Q: The target is a diacylglycerol O-acyltransferase from Dioscorea, possibly a single domain of it.

Target sequence: MADEEPVSPTGQYMSSSVLNVAFLVVFETLMPIHDSQAITALQSIFLPINPRFSSIMVRDEHGVQKWRKVEVKLEEHLKVPVFPQGLEQYDECLQDYMSSISMEPLTFSKPLWDLSIIKYPTSSAAGTFVFRLHHALGDGYSLMAALFACLKRTDDPSLPLTFLLLLRRKGCHQEEDGGVYFMSF

Starting minibinder sequence: NNRRFIERVKIYYRFRGKLFRFTLDIYRDEDDGELSVDLPISIVNDDDQDEEELLAAYRSLFG

In silico complex, binder last:
Amino acid sequence: MADEEPVSPTGQYMSSSVLNVAFLVVFETLMPIHDSQAITALQSIFLPINPRFSSIMVRDEHGVQKWRKVEVKLEEHLKVPVFPQGLEQYDECLQDYMSSISMEPLTFSKPLWDLSIIKYPTSSAAGTFVFRLHHALGDGYSLMAALFACLKRTDDPSLPLTFLLLLRRKGCHQEEDGGVYFMSF
Amino acid sequence: NNRRFIERVKIYYRFRGKLFRFTLDIYRDEDDGELSVDLPISIVNDDDQDEEELLAAYRSLFG
Repeated sequence: MADEEPVSPTGQYMSSSVLNVAFLVVFETLMPIHDSQAITALQSIFLPINPRFSSIMVRDEHGVQKWRKVEVKLEEHLKVPVFPQGLEQYDECLQDYMSSISMEPLTFSKPLWDLSIIKYPTSSAAGTFVFRLHHALGDGYSLMAALFACLKRTDDPSLPLTFLLLLRRKGCHQEEDGGVYFMSF
Repeated sequence: NNRRFIERVKIYYRFRGKLFRFTLDIYRDEDDGELSVDLPISIVNDDDQDEEELLAAYRSLFG
């Protein structure tokens, strides 16, 4: 693949109109998290899915934004925050952390995603993954597919794929009358 | 009773100066094994949930 590919018209719009964080995706785990497992999944599964996960946005001499392939240094994409020790549940610490990173811009000199690994229990989970993803990387369905492939396939590889197909086909209501809708089966 | 909870995924998306939360609750129907998904959408820390704003955020994220 060439070093630089054009950013799609939608991607160019999203990068110019979105201030810093496209969205956060939160996964809760039943078991404590080990960094080595996350690193392996990112390297072996996440990065190969989409060249944009290993690319940065650059602008050529004509002002056209393009994707340039770069070396991904995974240690620069991982955040492992340290919370005060001794709590039984870290719900408030997690909420404060997420509020903080939701206001921080993703750095455009690196691929437009990162992963926070929260190794502290909450009332609902033994550990928490928080992905930050810029919408220029892809549409919501394709980005969720990549995340599910990375984080869920080791337990039940059929579950995430089936869910995404159902989400696209049956749970989505396109409402022209202004109603609030759920994607539910 | 006939639906078993599988997974909850939360998406936080800042759009037009507000923070939206998409909650994907995934269940398996115990009778036929089919998956179902509930997807409530809300604006974080806002008492008034404008339906048009919720729809716009959904279209922006998934459309």

A: All structures and outcomes here are model predictions, and none comes from an experiment.

Q: How does a binder mutant with E7K, L39E and Y58L fare?

A: Predicted binding is much weaker. In the parent sequence, Glu7 grazes target Glu28, loop residue Leu39 brushes target Tyr181 to Met183, and helical Tyr58 hydrogen-bonds to target Tyr141 while resting against Cys172 and Tyr181. Leucine cannot make that side-chain bond, but the mutant has no reliable pose and no single mutation can be blamed.

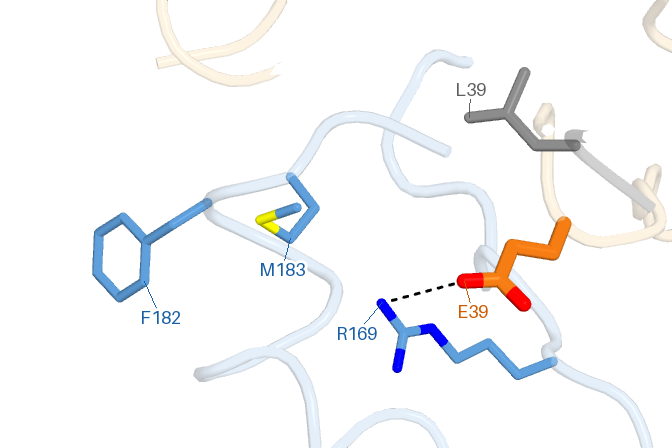
L39E near target Arg169, Phe182 and Met183, with the old side chain gray, the new one orange and target residues blue. Only one of the repeated predictions is pictured each time, with dashes for its possible hydrogen bonds; the text goes by what most predictions agree on, which may be fewer bonds.

Q: What about R8K, E51N and F62L?

A: The calculation disfavors them. Binder Arg8 has no steady contact and Glu51 hardly any, whereas Phe62 in the helix lies against target Gly140 and Tyr141. Losing that ring may be the cost, though the mutations come together and the new pose is uncertain.

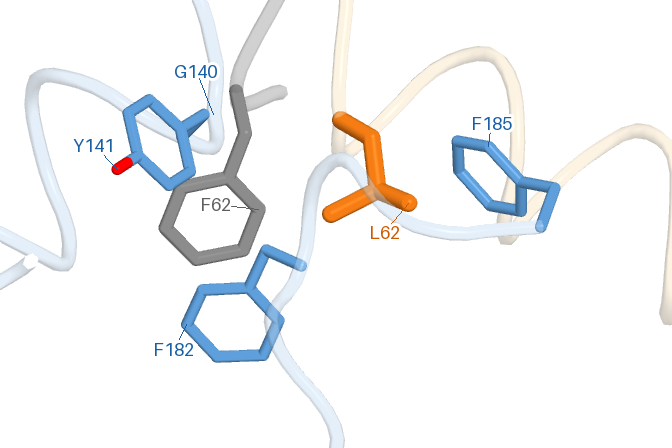
F62L with target Gly140, Tyr141, Phe182 and Phe185.

Q: And L24F, in the binder's second strand?

A: This is a poorer predicted binder. Leucine touches target Phe163, while phenylalanine meets Met144 instead and the binder shifts. The larger ring may fit awkwardly in this parent sequence.

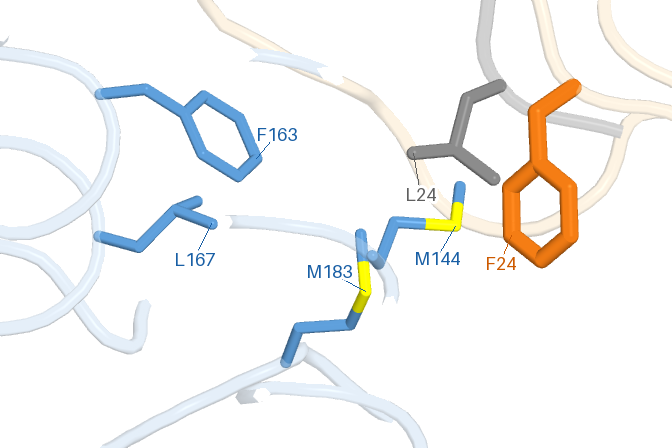
L24F with target Met144, Phe163, Leu167 and Met183.

Q: What does L24E do?

A: Predicted binding is reduced, with no dependable pose. A carboxylate is probably a poor replacement for leucine beside the nonpolar ring of target Phe163.

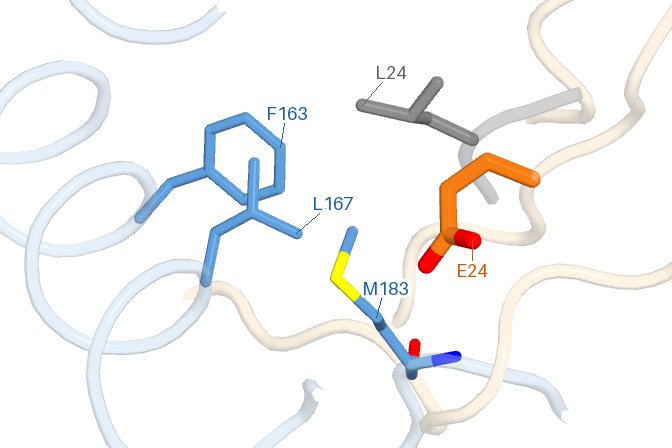
L24E, laid onto the parent sequence's pose, with target Phe163, Leu167 and Met183.

Q: How about P40L, in a binder loop?

A: Predicted binding is essentially unchanged. Proline has no steady partner, while leucine reaches target Val180, and in the shifted pose binder Leu39 forms a backbone hydrogen bond with target Met183. These contacts bring no clear gain, and the parent sequence stays.

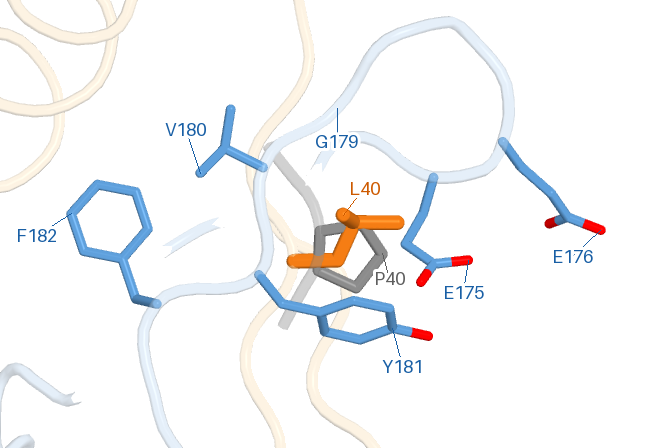
P40L with target Gly179, Val180, Tyr181 and Phe182.

Q: What happens with I41V, in the binder's fourth strand?

A: It is predicted to be damaging. Isoleucine only skims target Tyr181, and the shorter valine holds no steady contact. The pose moves, and binder Tyr58 and Phe62 both lose target Tyr141, so the harm may be indirect.

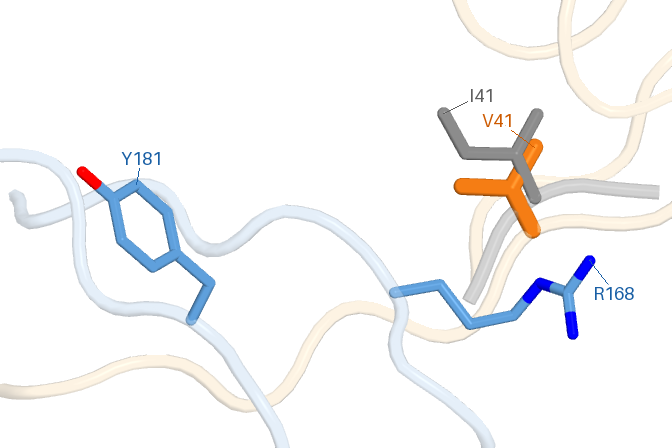
I41V with target Arg168 and Tyr181.

Q: And L39I?

A: Predicted binding is improved, and this mutant becomes the parent sequence. Where leucine only brushes the target's 181 to 183 loop, isoleucine sits against Met183 and hydrogen-bonds to it backbone to backbone. The pose shifts, bringing binder Arg14 against target Met103. Beta branching may favor an extended backbone here, though the bond alone is not enough, since the P40L mutant also has it.

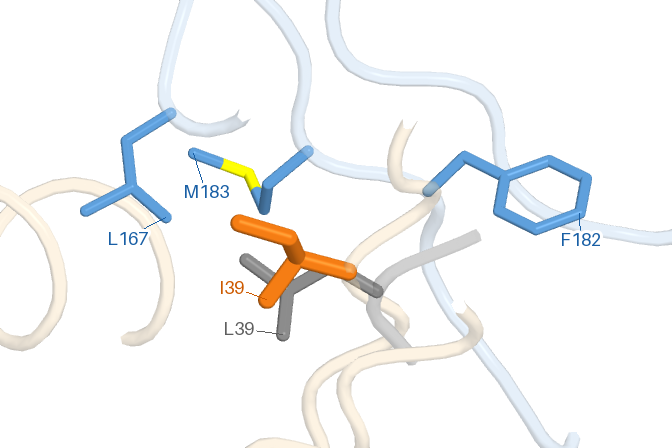
L39I with target Leu167, Phe182 and Met183.

Q: What does L61F do in the binder's helix?

A: The calculation favors it, so it is carried forward. Leucine touches target Phe23 and hydrogen-bonds through its backbone to His135 and Gly140. Phenylalanine keeps all this and also lies against His135 and Gly140, suggesting that a broad ring fills the site better. Binder Asp38 gains a hydrogen bond to target Ser184, while binder Ile11, Arg14 and Ser60 lose contacts with target Phe23, Met103 and His135, respectively.

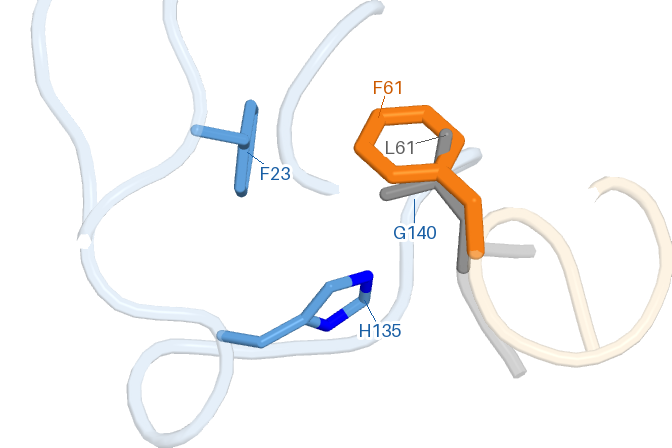
L61F with target Phe23, His135 and Gly140.

Q: How do E7L and L24F fare together?

A: The pair is predicted to be advantageous and joins the parent sequence. In the binder's first strand, Glu7 hardly reaches target Phe27, but leucine settles against Phe148. Binder Leu24 has no steady contact by now, and phenylalanine finds target Leu167. As the pose shifts, binder Lys10 gains a salt bridge to target Glu28 and the Asp38 bond to target Ser184 disappears. L24F alone is disfavored in the starting sequence, so its effect may depend on its surroundings, or E7L may outweigh it.

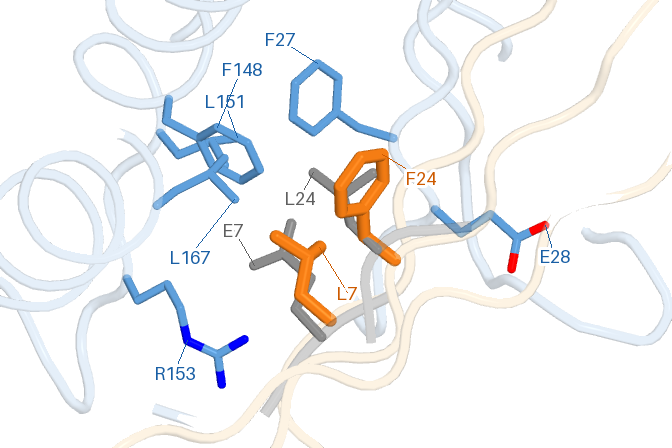
E7L and L24F with target Phe27, Phe148, Leu151 and Leu167.

Q: What about L35P, L54M and L55D?

A: Predicted binding is stronger, and all three are kept. In the binder's third strand, Leu35 touches target Leu159 and Thr162, whereas proline only grazes Thr162. In the helix, Met54 reaches target Tyr181, which Leu54 does not, while Asp55 gives up Leu55's contact with that ring and just brushes Cys172. Binder Leu7 also gains target Leu151, and binder Tyr58 hydrogen-bonds to the backbone of target Leu167. The credit cannot be divided among the mutations.

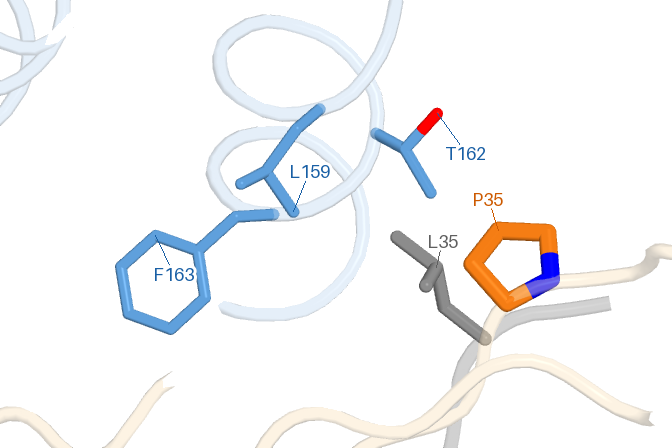
L35P with target Leu159, Thr162 and Phe163.

Q: And V9I, in the binder's first strand?

A: It is disfavored by the calculation. Valine nestles against target Phe27 and Phe148. Isoleucine keeps these and adds Met144, but the pose moves, perhaps because the extra carbon crowds an already snug site.

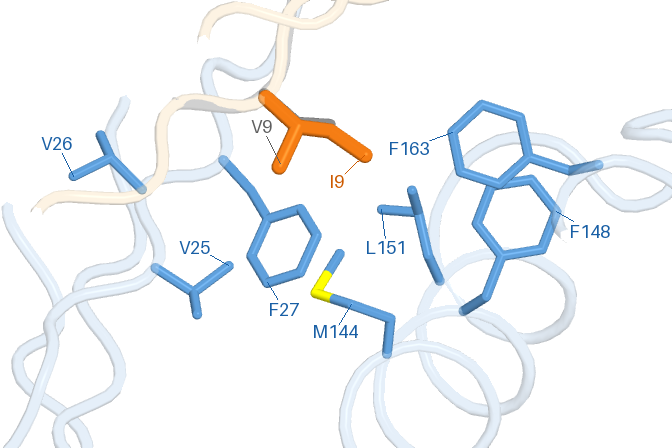
V9I with target Phe27, Met144 and Phe148.

Q: What is the effect of L7K?

A: Predicted binding is sharply reduced. Lysine retains leucine's contacts with target Leu151 and Leu159, and adds contact with Asp156, a salt bridge to Asp155 and a hydrogen bond to the Glu28 backbone. However, binder Arg8 loses its backbone pairing and packing with target Glu28. The new polar contacts apparently do not repay loosening the strand and placing a charge beside leucines.

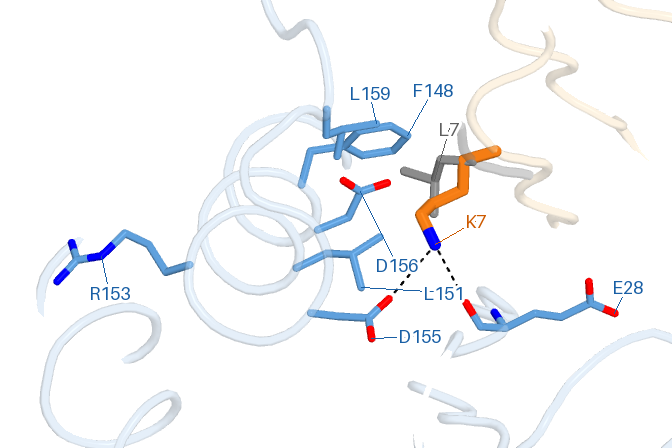
L7K with target Glu28, Leu151, Asp155, Asp156 and Leu159.

Q: How about R8N, E51D and F61Y?

A: This is a far poorer predicted binder, and it cannot be placed with confidence. In the parent sequence, Arg8 pairs with target Glu28, Glu51 leans on target Tyr181, and Phe61 fits against target Phe23, His135 and Gly140. Shorter side chains at 8 and 51, or a hydroxyl in the close quarters around 61, could each be responsible.

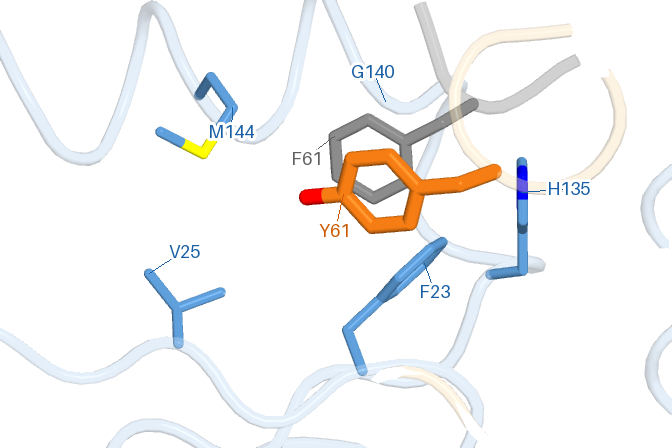
F61Y with target Phe23, His135 and Gly140.

Q: What does D38I do in the binder's third strand?

A: Predicted binding is weaker. Aspartate rests against target Phe182, and isoleucine touches Gly179 instead. Trading an aromatic partner for glycine may bury less surface, despite the more hydrophobic side chain.

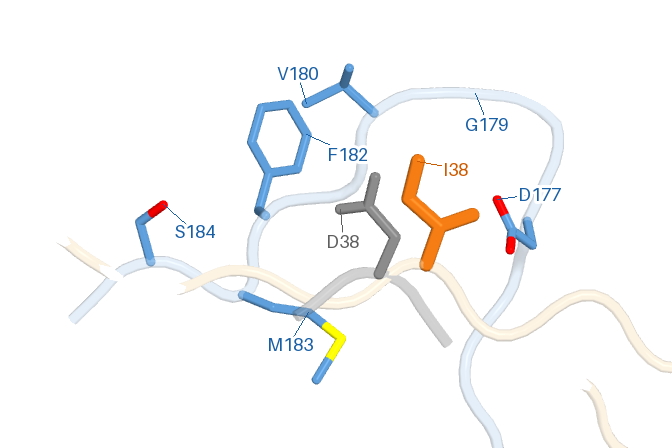
D38I with target Gly179 and Phe182.

Q: And Y12F, I39L and D50S together?

A: They are predicted to be highly damaging. Binder Phe12 preserves tyrosine's backbone pairing with target Leu24 and its contacts with Leu24, Val26 and Met98, and adds target Tyr13. Binder position 50 has no steady partner either way. Leu39 abandons target Met183 for Lys170 as the pose shifts. That reverses a favored mutation and plausibly contributes, but it is not isolated here.

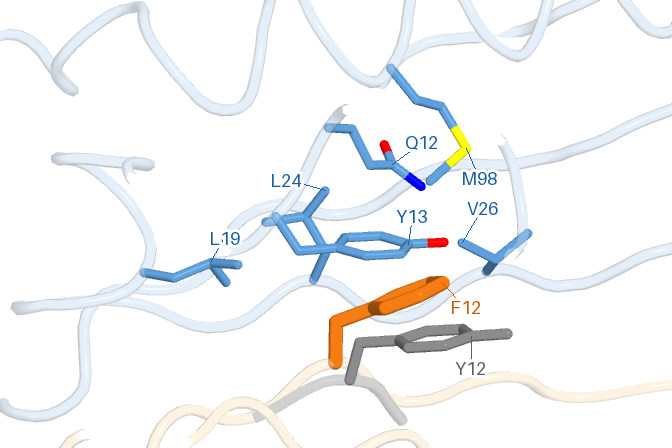
Y12F with target Tyr13, Leu24, Val26 and Met98.

Q: What about I11V with Y12F?

A: The calculation strongly disfavors the pair. Both first-strand positions keep their target partners, Val25 and Met144 for 11, and Leu24, Val26 and Met98 for 12, so local contacts do not explain it. The pose shifts, though, and binder Leu7 loses target Leu151 while binder Arg8 parts from target Glu28. Y12F recurs from the previous mutant, but is never seen alone.

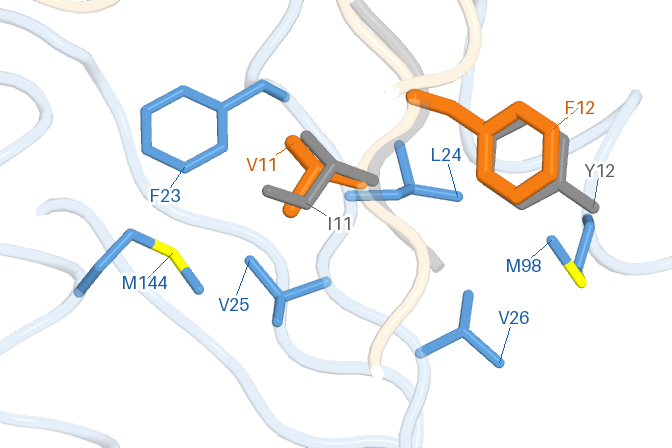
Y12F and I11V with target Leu24, Val25, Val26, Met98 and Met144.

Q: How does a mutant with I26G, I39W and E51V fare?

A: Predicted binding is far weaker. In the binder's second strand, Ile26 contacts target Phe148, Leu159 and Phe163, and glycine loses them all. Trp39 touches target Met183 and Phe185 but lacks isoleucine's backbone bond, and Val51 lets go of target Tyr181. In the shifted pose, binder Phe24 and Tyr58 also lose target Leu167. Emptying the hydrophobic site at 26 is a likely cost, though the causes are mixed.

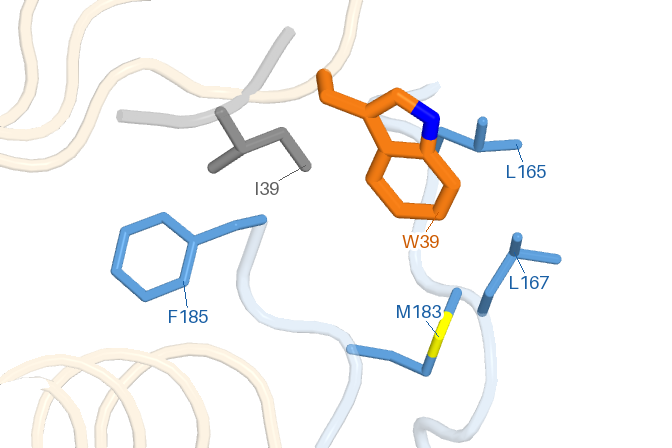
I39W with target Leu167, Met183 and Phe185.

Q: And I11M?

A: Predicted binding is reduced. Isoleucine lies against target Val25 and Met144, while methionine keeps Val25 and swaps Met144 for Phe23. The binder moves and gains some packing elsewhere, but its Arg8 and Lys10 lose their backbone bond and salt bridge to target Glu28. A flexible, unbranched side chain may hold the strand less well.

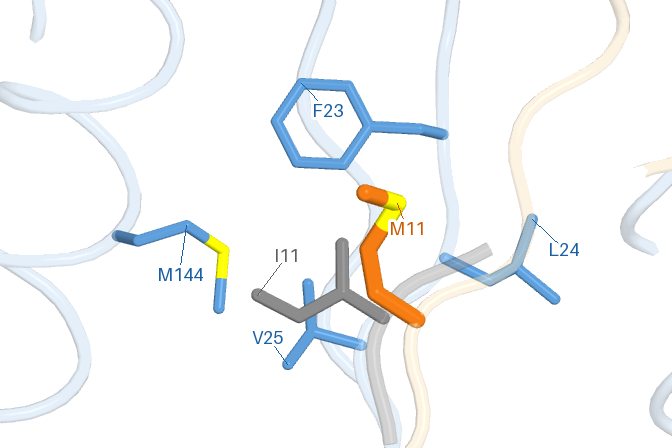
I11M with target Phe23, Val25 and Met144.

Q: Which design is best overall?

A: It is the parent sequence carrying E7L, L24F, L35P, L39I, L54M, L55D and L61F. It is a far better predicted binder than the start, and its interface is modelled with confidence.

Final sequence: NNRRFILRVKIYYRFRGKLFRFTFDIYRDEDDGEPSVDIPISIVNDDDQDEEEMDAAYRSFFG

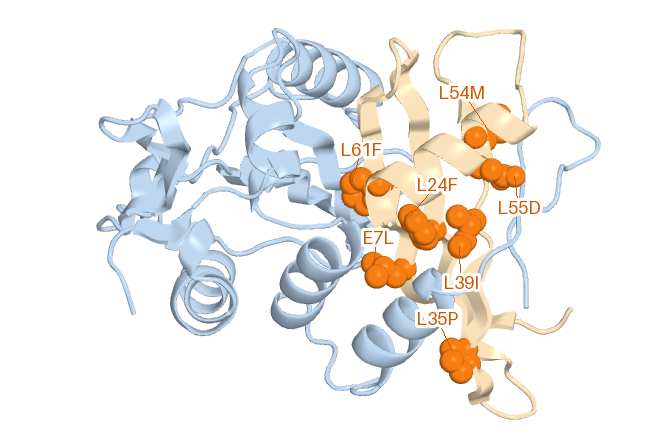
The whole final complex, with the target pale blue, the binder pale orange and side chains that differ from the start as orange spheres.

Q: What does this target want from a binder?

A: The predictions favor a binder strand whose Arg8, Lys10 and Tyr12 pair backbone to backbone with target Glu28, Val26 and Leu24, with Lys10 also forming a salt bridge to Glu28. Along it they favor closely sized hydrophobic side chains: leucine at 7, valine at 9 and isoleucine at 11. In the best design, binder Phe24, Ile26 and Val37 cover the nonpolar surface around target Phe163, although the value of Phe24 itself is uncertain.

The target's C-terminal loop offers further backbone pairing, with isoleucines favored at binder 39 and 41, facing target Met183 and Tyr181, and aspartate at 38 beside target Phe182. In the binder's helix, phenylalanine at 61 suits the site at target Phe23, His135 and Gly140, flanked by aromatic Tyr58 and Phe62.

The predictions argue against glutamate at binder 24, lysine at 7, more bulk at 9, methionine at 11, valine at 41 and isoleucine at 38. Combinations that remove Tyr12's hydroxyl or Ile26's side chain also fare poorly. Extra contacts are no guarantee of stronger predicted binding, especially when the strand pairing loosens.